# Antibody Fv design against a Lactobacillales HTH deoR-type domain

An arginine on a target helix, ringed by loops from both antibody chains, was the most distinctive residue of this site. The target was an HTH deoR-type domain-containing protein from Lactobacillales. All structures and effects on binding described here came from computation, not experiment.

Target sequence: MAESRLFRILYLLLEKGSTTAPELARLFEVSVRTIYRDIERLSMAGIPLYSIPGKTGGIFLMKDFVLELIFFKLRK

Starting Fv: VH: QVQLQQSGPELVKPGASVKMSCKASGYTFTDYDIGWVKQRTGQGLEWIGEIMPLSGNSYYNEKFKDKATLTADKSSNTAYMQLSSLTSEDSAVYFCARDSDNDTGAYAYWGQGTTVTVSS VL: DIELTQSPASLSASVGETVTITCRASGNIDNWLAWYQQKQGKSPQLLVYKASNLEDGVPSRFSGSGSGTQYSLKINSLQPEDFGSYYCQHNYGDLTLTFGGGTKLEIK

Predicted structure:
């Protein structure tokens, strides 16, 4: 399910700060292109992440968002 | 039933532009990208590029980045490709295609093709 | 970019024969390879994805194999409807997608 995969990607990034598209593709058994599509969906939903495509690229959460989200979870 | 219905054949003059369409049905249009593939008569398949209808972002084969422009209209579930500055090398059948349901990156669904003929 | 080289470029065979078409990548594509059949005047049809998985509805006489940089499509006991063109394709690495040059399978 795409929605379930999106939440799992977000939680992985919250935990680790970064990952790579090939790692996510292997984990979810989808193409790297599907992973980049997921990243665009998260970005459009307001998640401040970015990606560097290519064999040495990665997917990153911006530092400021990680801190704000942690505070949001603590308040709720 | 996933279907990709392409616009009809085009006869155009050198130097002109042409815009063709690929209307999607049978699925949520913004859930999958639409790829575009060129095939000249008697030749192989060449990937042109892909558009992500959700964001409107496109990705191109370097060979086609100055030739093709990909757009999508979410309200009509239609992807478009415009070819500019046409030459005889652009005479071909152009297909649109969509990724498989299991997101493997293989094109499981194809349009019937749009034939473009560039003649002087 | 990782290029794909198909061989042979053309092949003649008789109904009932077994044929193998190969696809070589210029670098590792980690089994992200697909095979397509295209009959003259028609759209391509997906046969195999992820190197060895048969697309639903494709006859079991088709099989894909390989790993790393070397991949093959095998057609056992050729049928009249199997004649046409075959293409490999990878989607490994960046956001681009690459087709092989094709193999034309003709009736002998």
């Amino acid at each position: 399910m795409a929605e379930s995969r999106l939440f799992r990607i977000l939680y992985l990034l919250l935990e680790k700060g970064s990952t790579t598209a090939p790692e996510l593709a292997r984990l979810f058994e989808v193409s790297v292109r599907t992973i980049y599509r997921d990243i665009e969906r998260l970005s459009m939903a307001g998640i401040p992440l970015y990606s560097i495509p290519g064999k040495t690229g990665g997917i990153f959460l911006m530092k400021d968002f990680v801190l704000e989200l942690i505070f949001f979870k603590l308040r709720k | 039933q996933v279907q990709l219905q392409q616009s009809g054949p085009e006869l155009v003059k050198p130097g002109a532009s042409v815009k063709m369409s690929c209307k999607a049905s049978g699925y949520t249009f913004t859930d999958y990208d639409i790829g575009w593939v060129k095939q000249r008569t008697g030749q192989g398949l060449e990937w042109i590029g892909e558009i992500m209808p959700l964001s409107g972002n496109s990705y191109y084969n370097e060979k086609f980045k100055d030739k093709a422009t990909l757009t999508a209209d979410k309200s009509s579930n239609t992807a478009y490709m415009q070819l500019s500055s046409l030459t005889s090398e652009d005479s071909a059948v152009y297909f649109c295609a969509r990724d498989s349901d299991n997101d493997t990156g293989a094109y499981a669904y194809w349009g019937q093709g749009t034939t473009v003929t560039v003649s002087s | 970019d990782i290029e794909l080289t198909q061989s042979p470029a053309s092949l003649s065979a008789s109904v009932g024969e077994t044929v193998t078409i190969t696809c070589r990548a210029s670098g590792n594509i980690d089994n992200w390879l697909a095979w397509y059949q295209q009959k003259q005047g028609k759209s391509p049809q997906l046969l195999v994805y992820k190197a060895s998985n048969l697309e639903d509805g494709v006859p079991s006489r088709f099989s894909g194999s390989g790993s790393g940089t070397q991949y093959s499509l095998k057609i056992n006991s050729l049928q009249p409807e199997d004649f046409g063109s075959y293409y490999c394709q990878h989607n490994y690495g960046d956001l681009t997608l690459t087709f092989g040059g094709g193999t034309k399978l003709e009736i002998k």

The prefixes H: and L: mark the antibody's heavy and light chains, each numbered sequentially; unprefixed residues belong to the target. Initially, the central arginine, R33, formed a salt bridge with H:E50, while H:D33 and H:D103 paired with R37.

1. H:D31Y/H:S55G/H:D103N ranked lower than the starting design, the first lead, and could not be placed reliably on the target. The substitutions removed groups that had bonded to R41 (H:D31), E40 (H:S55), and R5 and R37 (H:D103). Losing acids opposite arginines was a plausible cause.

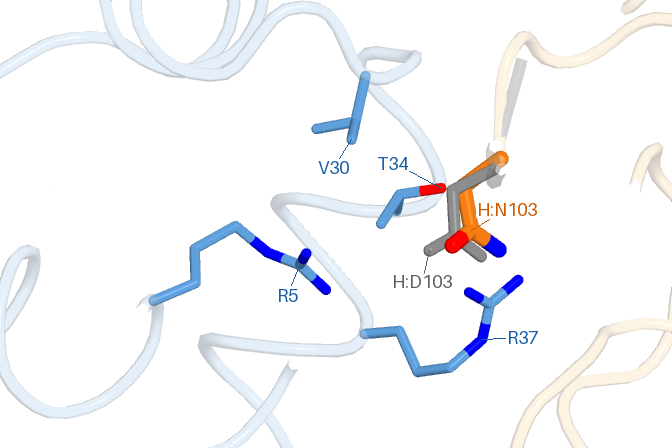
H:D103N near R5, V30, T34 and R37, with the old side chain gray, the new one orange and target residues blue. Only one of the repeated predictions is pictured each time, with dashes for its possible hydrogen bonds; only those that persist from model to model count as bonds in the text.

2. H:Y32W/H:Y59F was computed to be favorable and became the current lead. In CDR-H1, the tyrosine had only grazed R37, whereas the broader tryptophan ring packed against it, probably suiting arginine's flat guanidinium group. H:F59 gave up a marginal contact with E40. Elsewhere, H:D99 gained a salt bridge to R37.

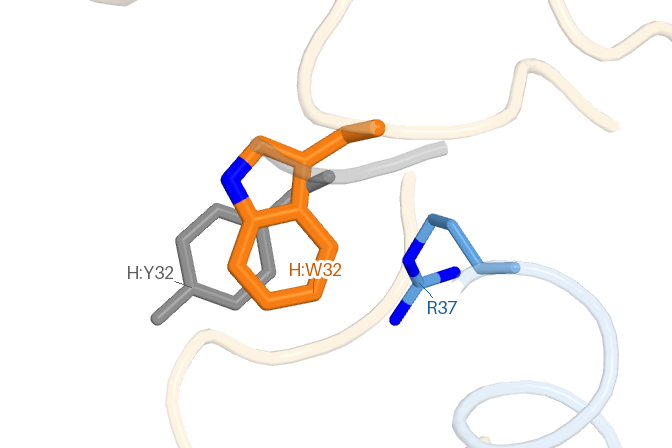
H:Y32W beside R37.

3. H:D31E/H:T104S/L:D94T ranked higher and was carried forward. H:D31 had bonded to R41; H:E31 instead made a backbone hydrogen bond to R37. H:S104 and L:T94 stayed peripheral, near S31 and V32. New hydrogen bonds joined the H:G105 backbone to R33 and L:K50 to the E29 backbone, but others disappeared, leaving the gain without an evident single cause.

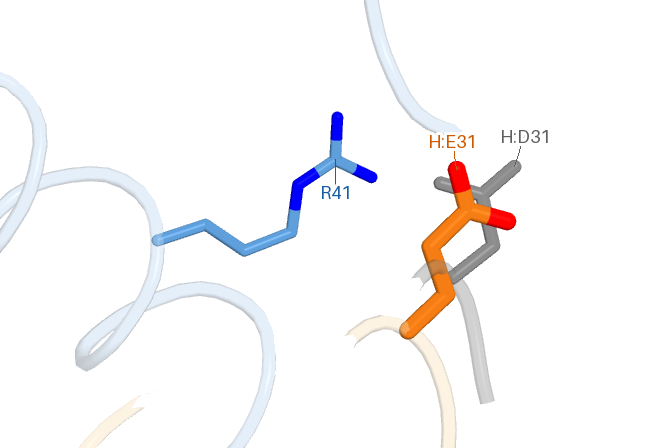
H:D31E with R41.

4. H:D99I/L:T94L was computed to be strongly unfavorable. In CDR-H3, H:D99 had formed salt bridges with R33 and R37, while isoleucine merely brushed R37. L:L94 remained at the fringe. Depriving the arginines of a nearby negative charge was the likelier explanation.

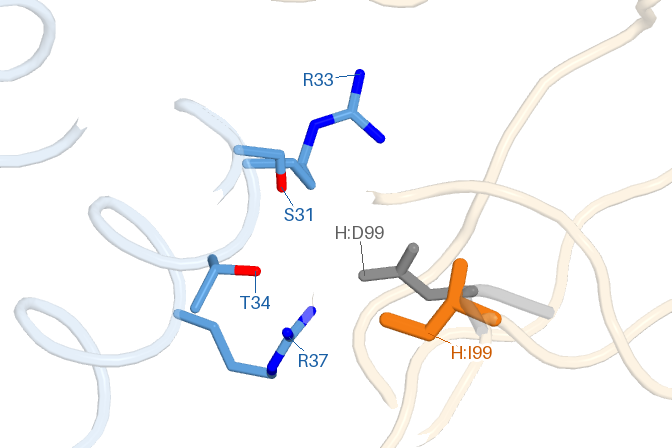
H:D99I among S31, R33, T34 and R37.

5. H:S104G/L:L97W ranked far below the current lead. The CDR-L3 tryptophan packed against R33, which leucine had hardly reached, but H:G105 and H:Y107 lost their contacts with that arginine. The bulky ring may have displaced them, or glycine may have loosened CDR-H3.

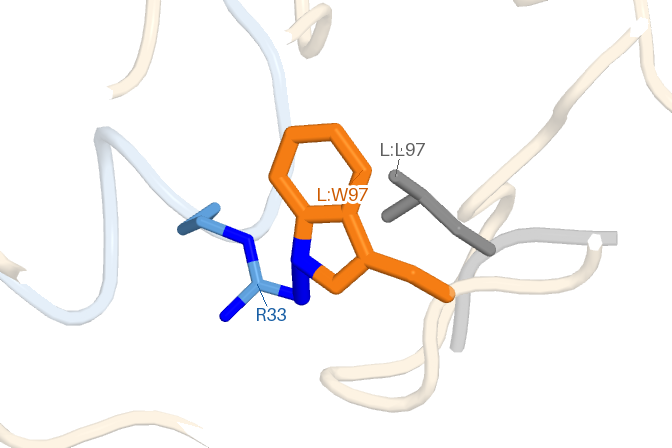
L:L97W next to R33.

6. H:W32R/H:D33K/H:L54R was computed to be highly unfavorable, and no dependable binding mode emerged. The original residues had packed against R33, R37, R41 and M44, with H:D33 also forming a salt bridge to R37. Positive side chains were probably repelled by this arginine-rich surface.

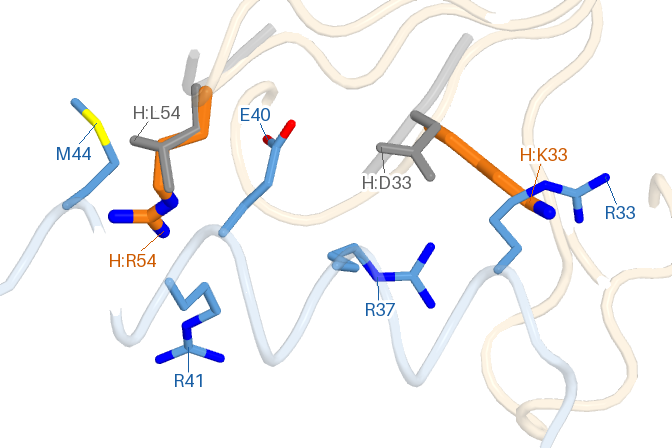
H:D33K and H:L54R, overlaid on the earlier design's pose, with R33, R37, E40, R41 and M44.

7. H:D33N/H:Y107F/L:K50G ranked about level with the current lead and was not retained. H:N33 packed against R37 without the former salt bridge, H:F107 drew back from R33, and L:G50 lost the bond to E29. These contacts seemed dispensable, though new packing of L:N91 and L:L97 on R33 may have compensated.

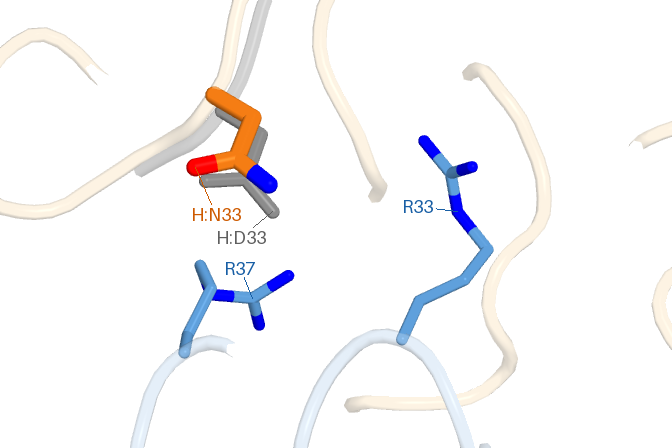
H:D33N beside R33 and R37.

8. H:L54I/H:D99S ranked lower. In CDR-H2, isoleucine kept leucine's packing against R41 and M44, but H:S99 could not replace the salt bridges to R33 and R37. As in mutant 4, the decline pointed to the missing carboxylate, although neither mutant isolated it.

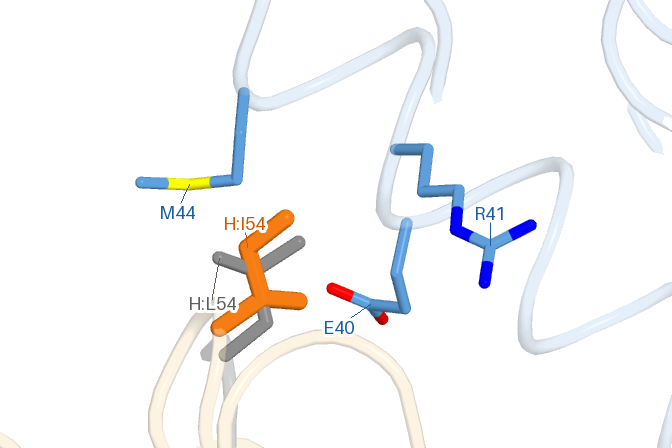
H:L54I with E40, R41 and M44.

9. H:W32Y/L:T94D, which restored starting residues, was computed to be markedly unfavorable. Tyrosine scarcely reached R37, where tryptophan had packed, and H:D99 lost its salt bridge to R33. Position L:94 stayed marginal near V32, so its contacts did not reveal its contribution.

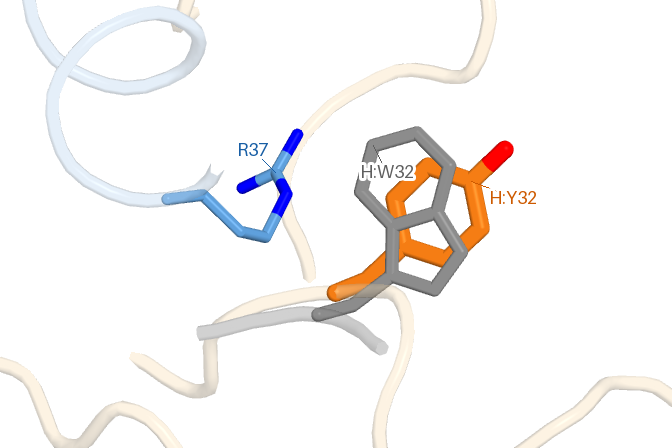
H:W32Y opposite R37.

10. H:W32Y/H:M52N/H:D103Q ranked much lower. H:N52 exchanged packing on E40 for a hydrogen bond. H:Q103 kept the backbone pairing with S31 and bonded to R5, but lost aspartate's salt bridge to R37. With the tryptophan packing and the H:D99 bridge to R37 also gone, that arginine was probably left poorly supported.

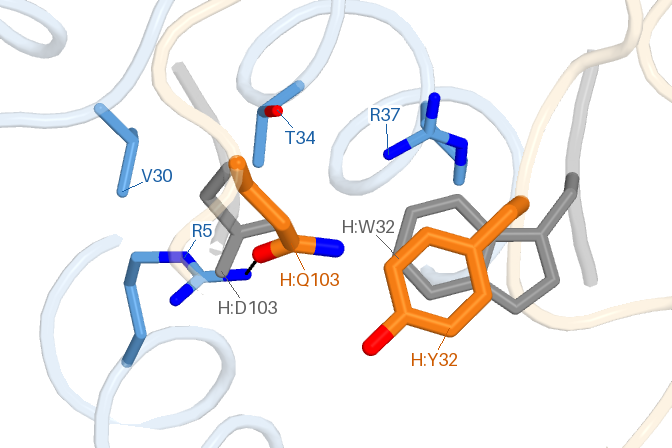
H:D103Q and H:W32Y with R5, V30, T34 and R37.

11. H:N57R/H:G105E/L:K50N was computed to be very unfavorable, and its placement on the target was uncertain. Previously, H:N57 had hydrogen-bonded to E40, the H:G105 backbone to R33, and L:K50 to the E29 backbone. Although glutamate could complement arginine, a side chain at H:105 may not have fitted.

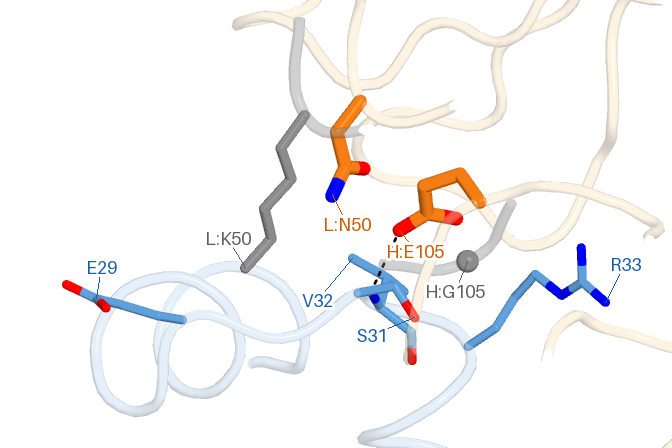
H:G105E and L:K50N near E29, S31, V32 and R33.

12. H:D33Y/H:S100D/L:L95I ranked higher and took over as the current lead. H:Y33 traded the R37 salt bridge for packing across R33, Y36 and R37, and H:F59 gained contact with Y36. L:I95 kept R33 and Y36 but released V32; position H:100 made no persistent contact before or after. An aromatic ring spanning the helix face plausibly helped, as might the relocated negative charge.

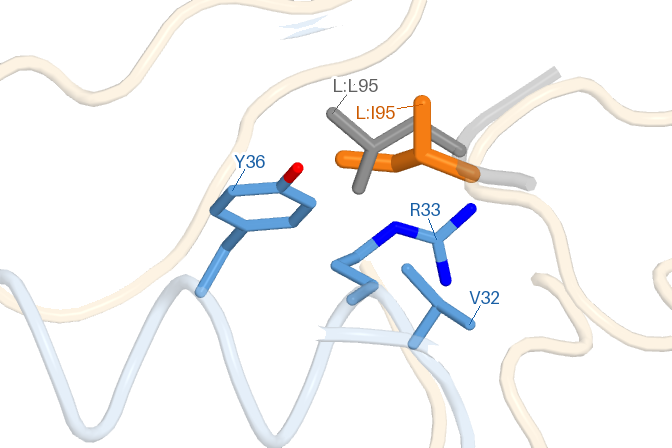
L:L95I with V32, R33 and Y36.

13. H:S55R/H:F59P/H:G105M ranked far lower and yielded no trustworthy complex. The replaced residues had bonded to E40, packed on Y36 and bonded through the backbone to R33, respectively. Proline may have distorted CDR-H2, and methionine, like the earlier glutamate, may have crowded position H:105.

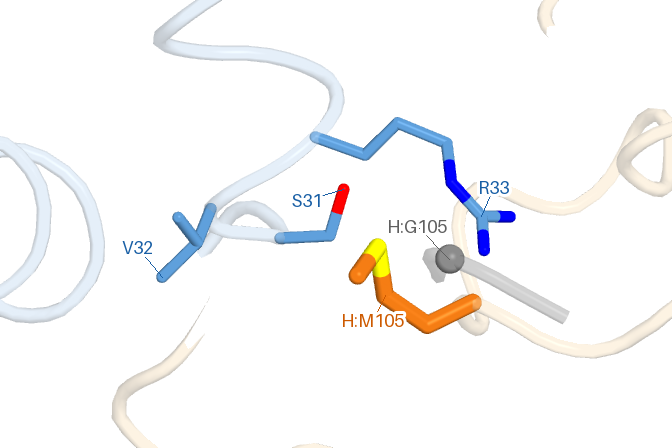
H:G105M near S31, V32 and R33.

14. H:W32Y/H:S104T was computed to be unfavorable. The tyrosine lost hold of R37, and H:T104 lost serine's faint contact with S31. H:D103 rearranged against S31 and dropped its R37 salt bridge. Every return to tyrosine at H:32 had ranked lower, supporting tryptophan there, though other substitutions always accompanied it.

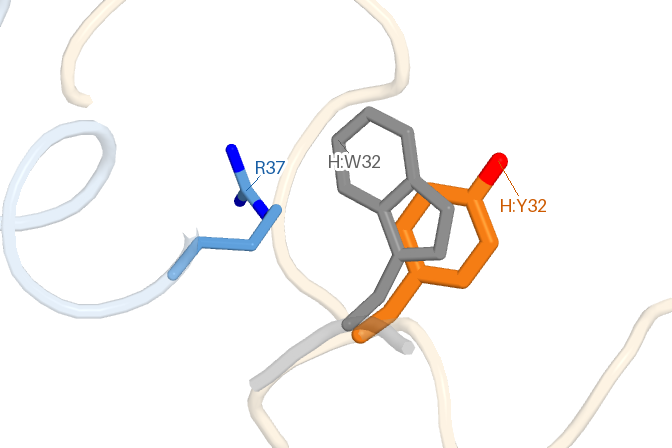
H:W32Y near R37.

15. H:Y33N/H:F59Y/L:I95P ranked far beneath the current lead. Asparagine only skimmed R33 and R37, H:Y59 eased away from Y36, and L:P95 kept Y36 but lost R33. Asparagine had been tolerated in place of aspartate in mutant 7, but apparently could not match tyrosine's broad packing.

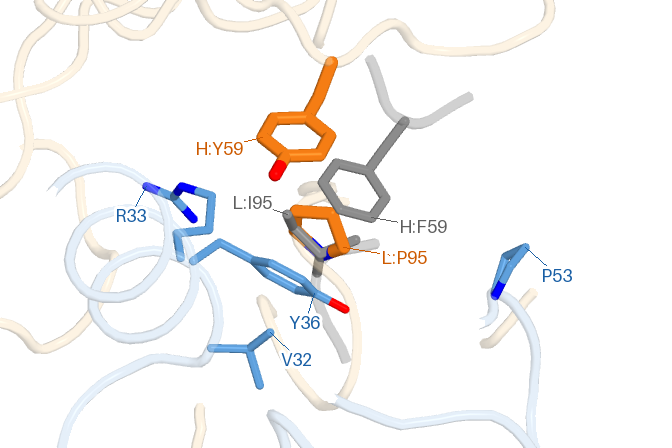
L:I95P and H:F59Y with V32, R33, Y36 and P53.

16. H:Y33T/H:L54W/H:Y107L was computed to be strongly unfavorable. H:T33 hydrogen-bonded to R37 but no longer covered R33 or Y36, and H:L107 lost most contact with R33. H:W54 packed on R37, E40 and R41 instead of M44. These new contacts seemingly could not offset the aromatic packing lost around R33, Y36 and R37.

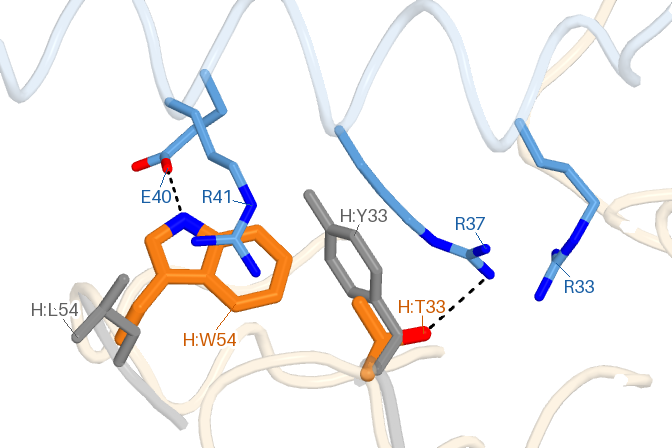
H:Y33T and H:L54W with R33, R37, E40 and R41, the old binder overlaid on the new pose.

Mutant 12 was the best design overall, combining the substitutions of mutants 2, 3 and 12. It ranked far higher than the start, with a confidently predicted interface.

Final Fv: VH: QVQLQQSGPELVKPGASVKMSCKASGYTFTEWYIGWVKQRTGQGLEWIGEIMPLSGNSFYNEKFKDKATLTADKSSNTAYMQLSSLTSEDSAVYFCARDDDNDSGAYAYWGQGTTVTVSS VL: DIELTQSPASLSASVGETVTITCRASGNIDNWLAWYQQKQGKSPQLLVYKASNLEDGVPSRFSGSGSGTQYSLKINSLQPEDFGSYYCQHNYGTITLTFGGGTKLEIK

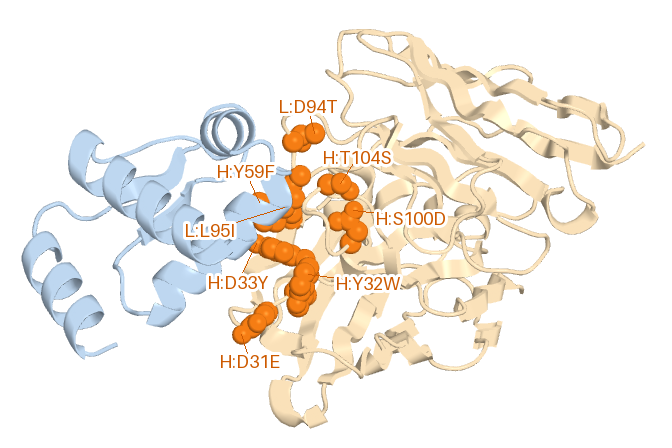
The final complex, with the target pale blue, the binder pale orange and side chains differing from the start as orange spheres.

The predictions favored surrounding R33 and R37 with both acids and aromatic rings. H:E50, H:D99 and H:D103 supplied the salt bridges, while H:W32, H:Y33 and H:Y107 supplied packing. Y36 was covered by H:Y33, H:F59 and L:I95. At the edges, the preferred design kept small polar H:S55 and H:N57 at E40, aliphatic H:L54 at M44, and L:W32 against the E29–S31 loop. The predictions argued against adding positive charge opposite the arginines, neutralizing H:D99 or H:D103, shrinking the rings at H:32 and H:33, or enlarging H:G105 or L:L97. Because substitutions always came in groups, each of these preferences remained an inference.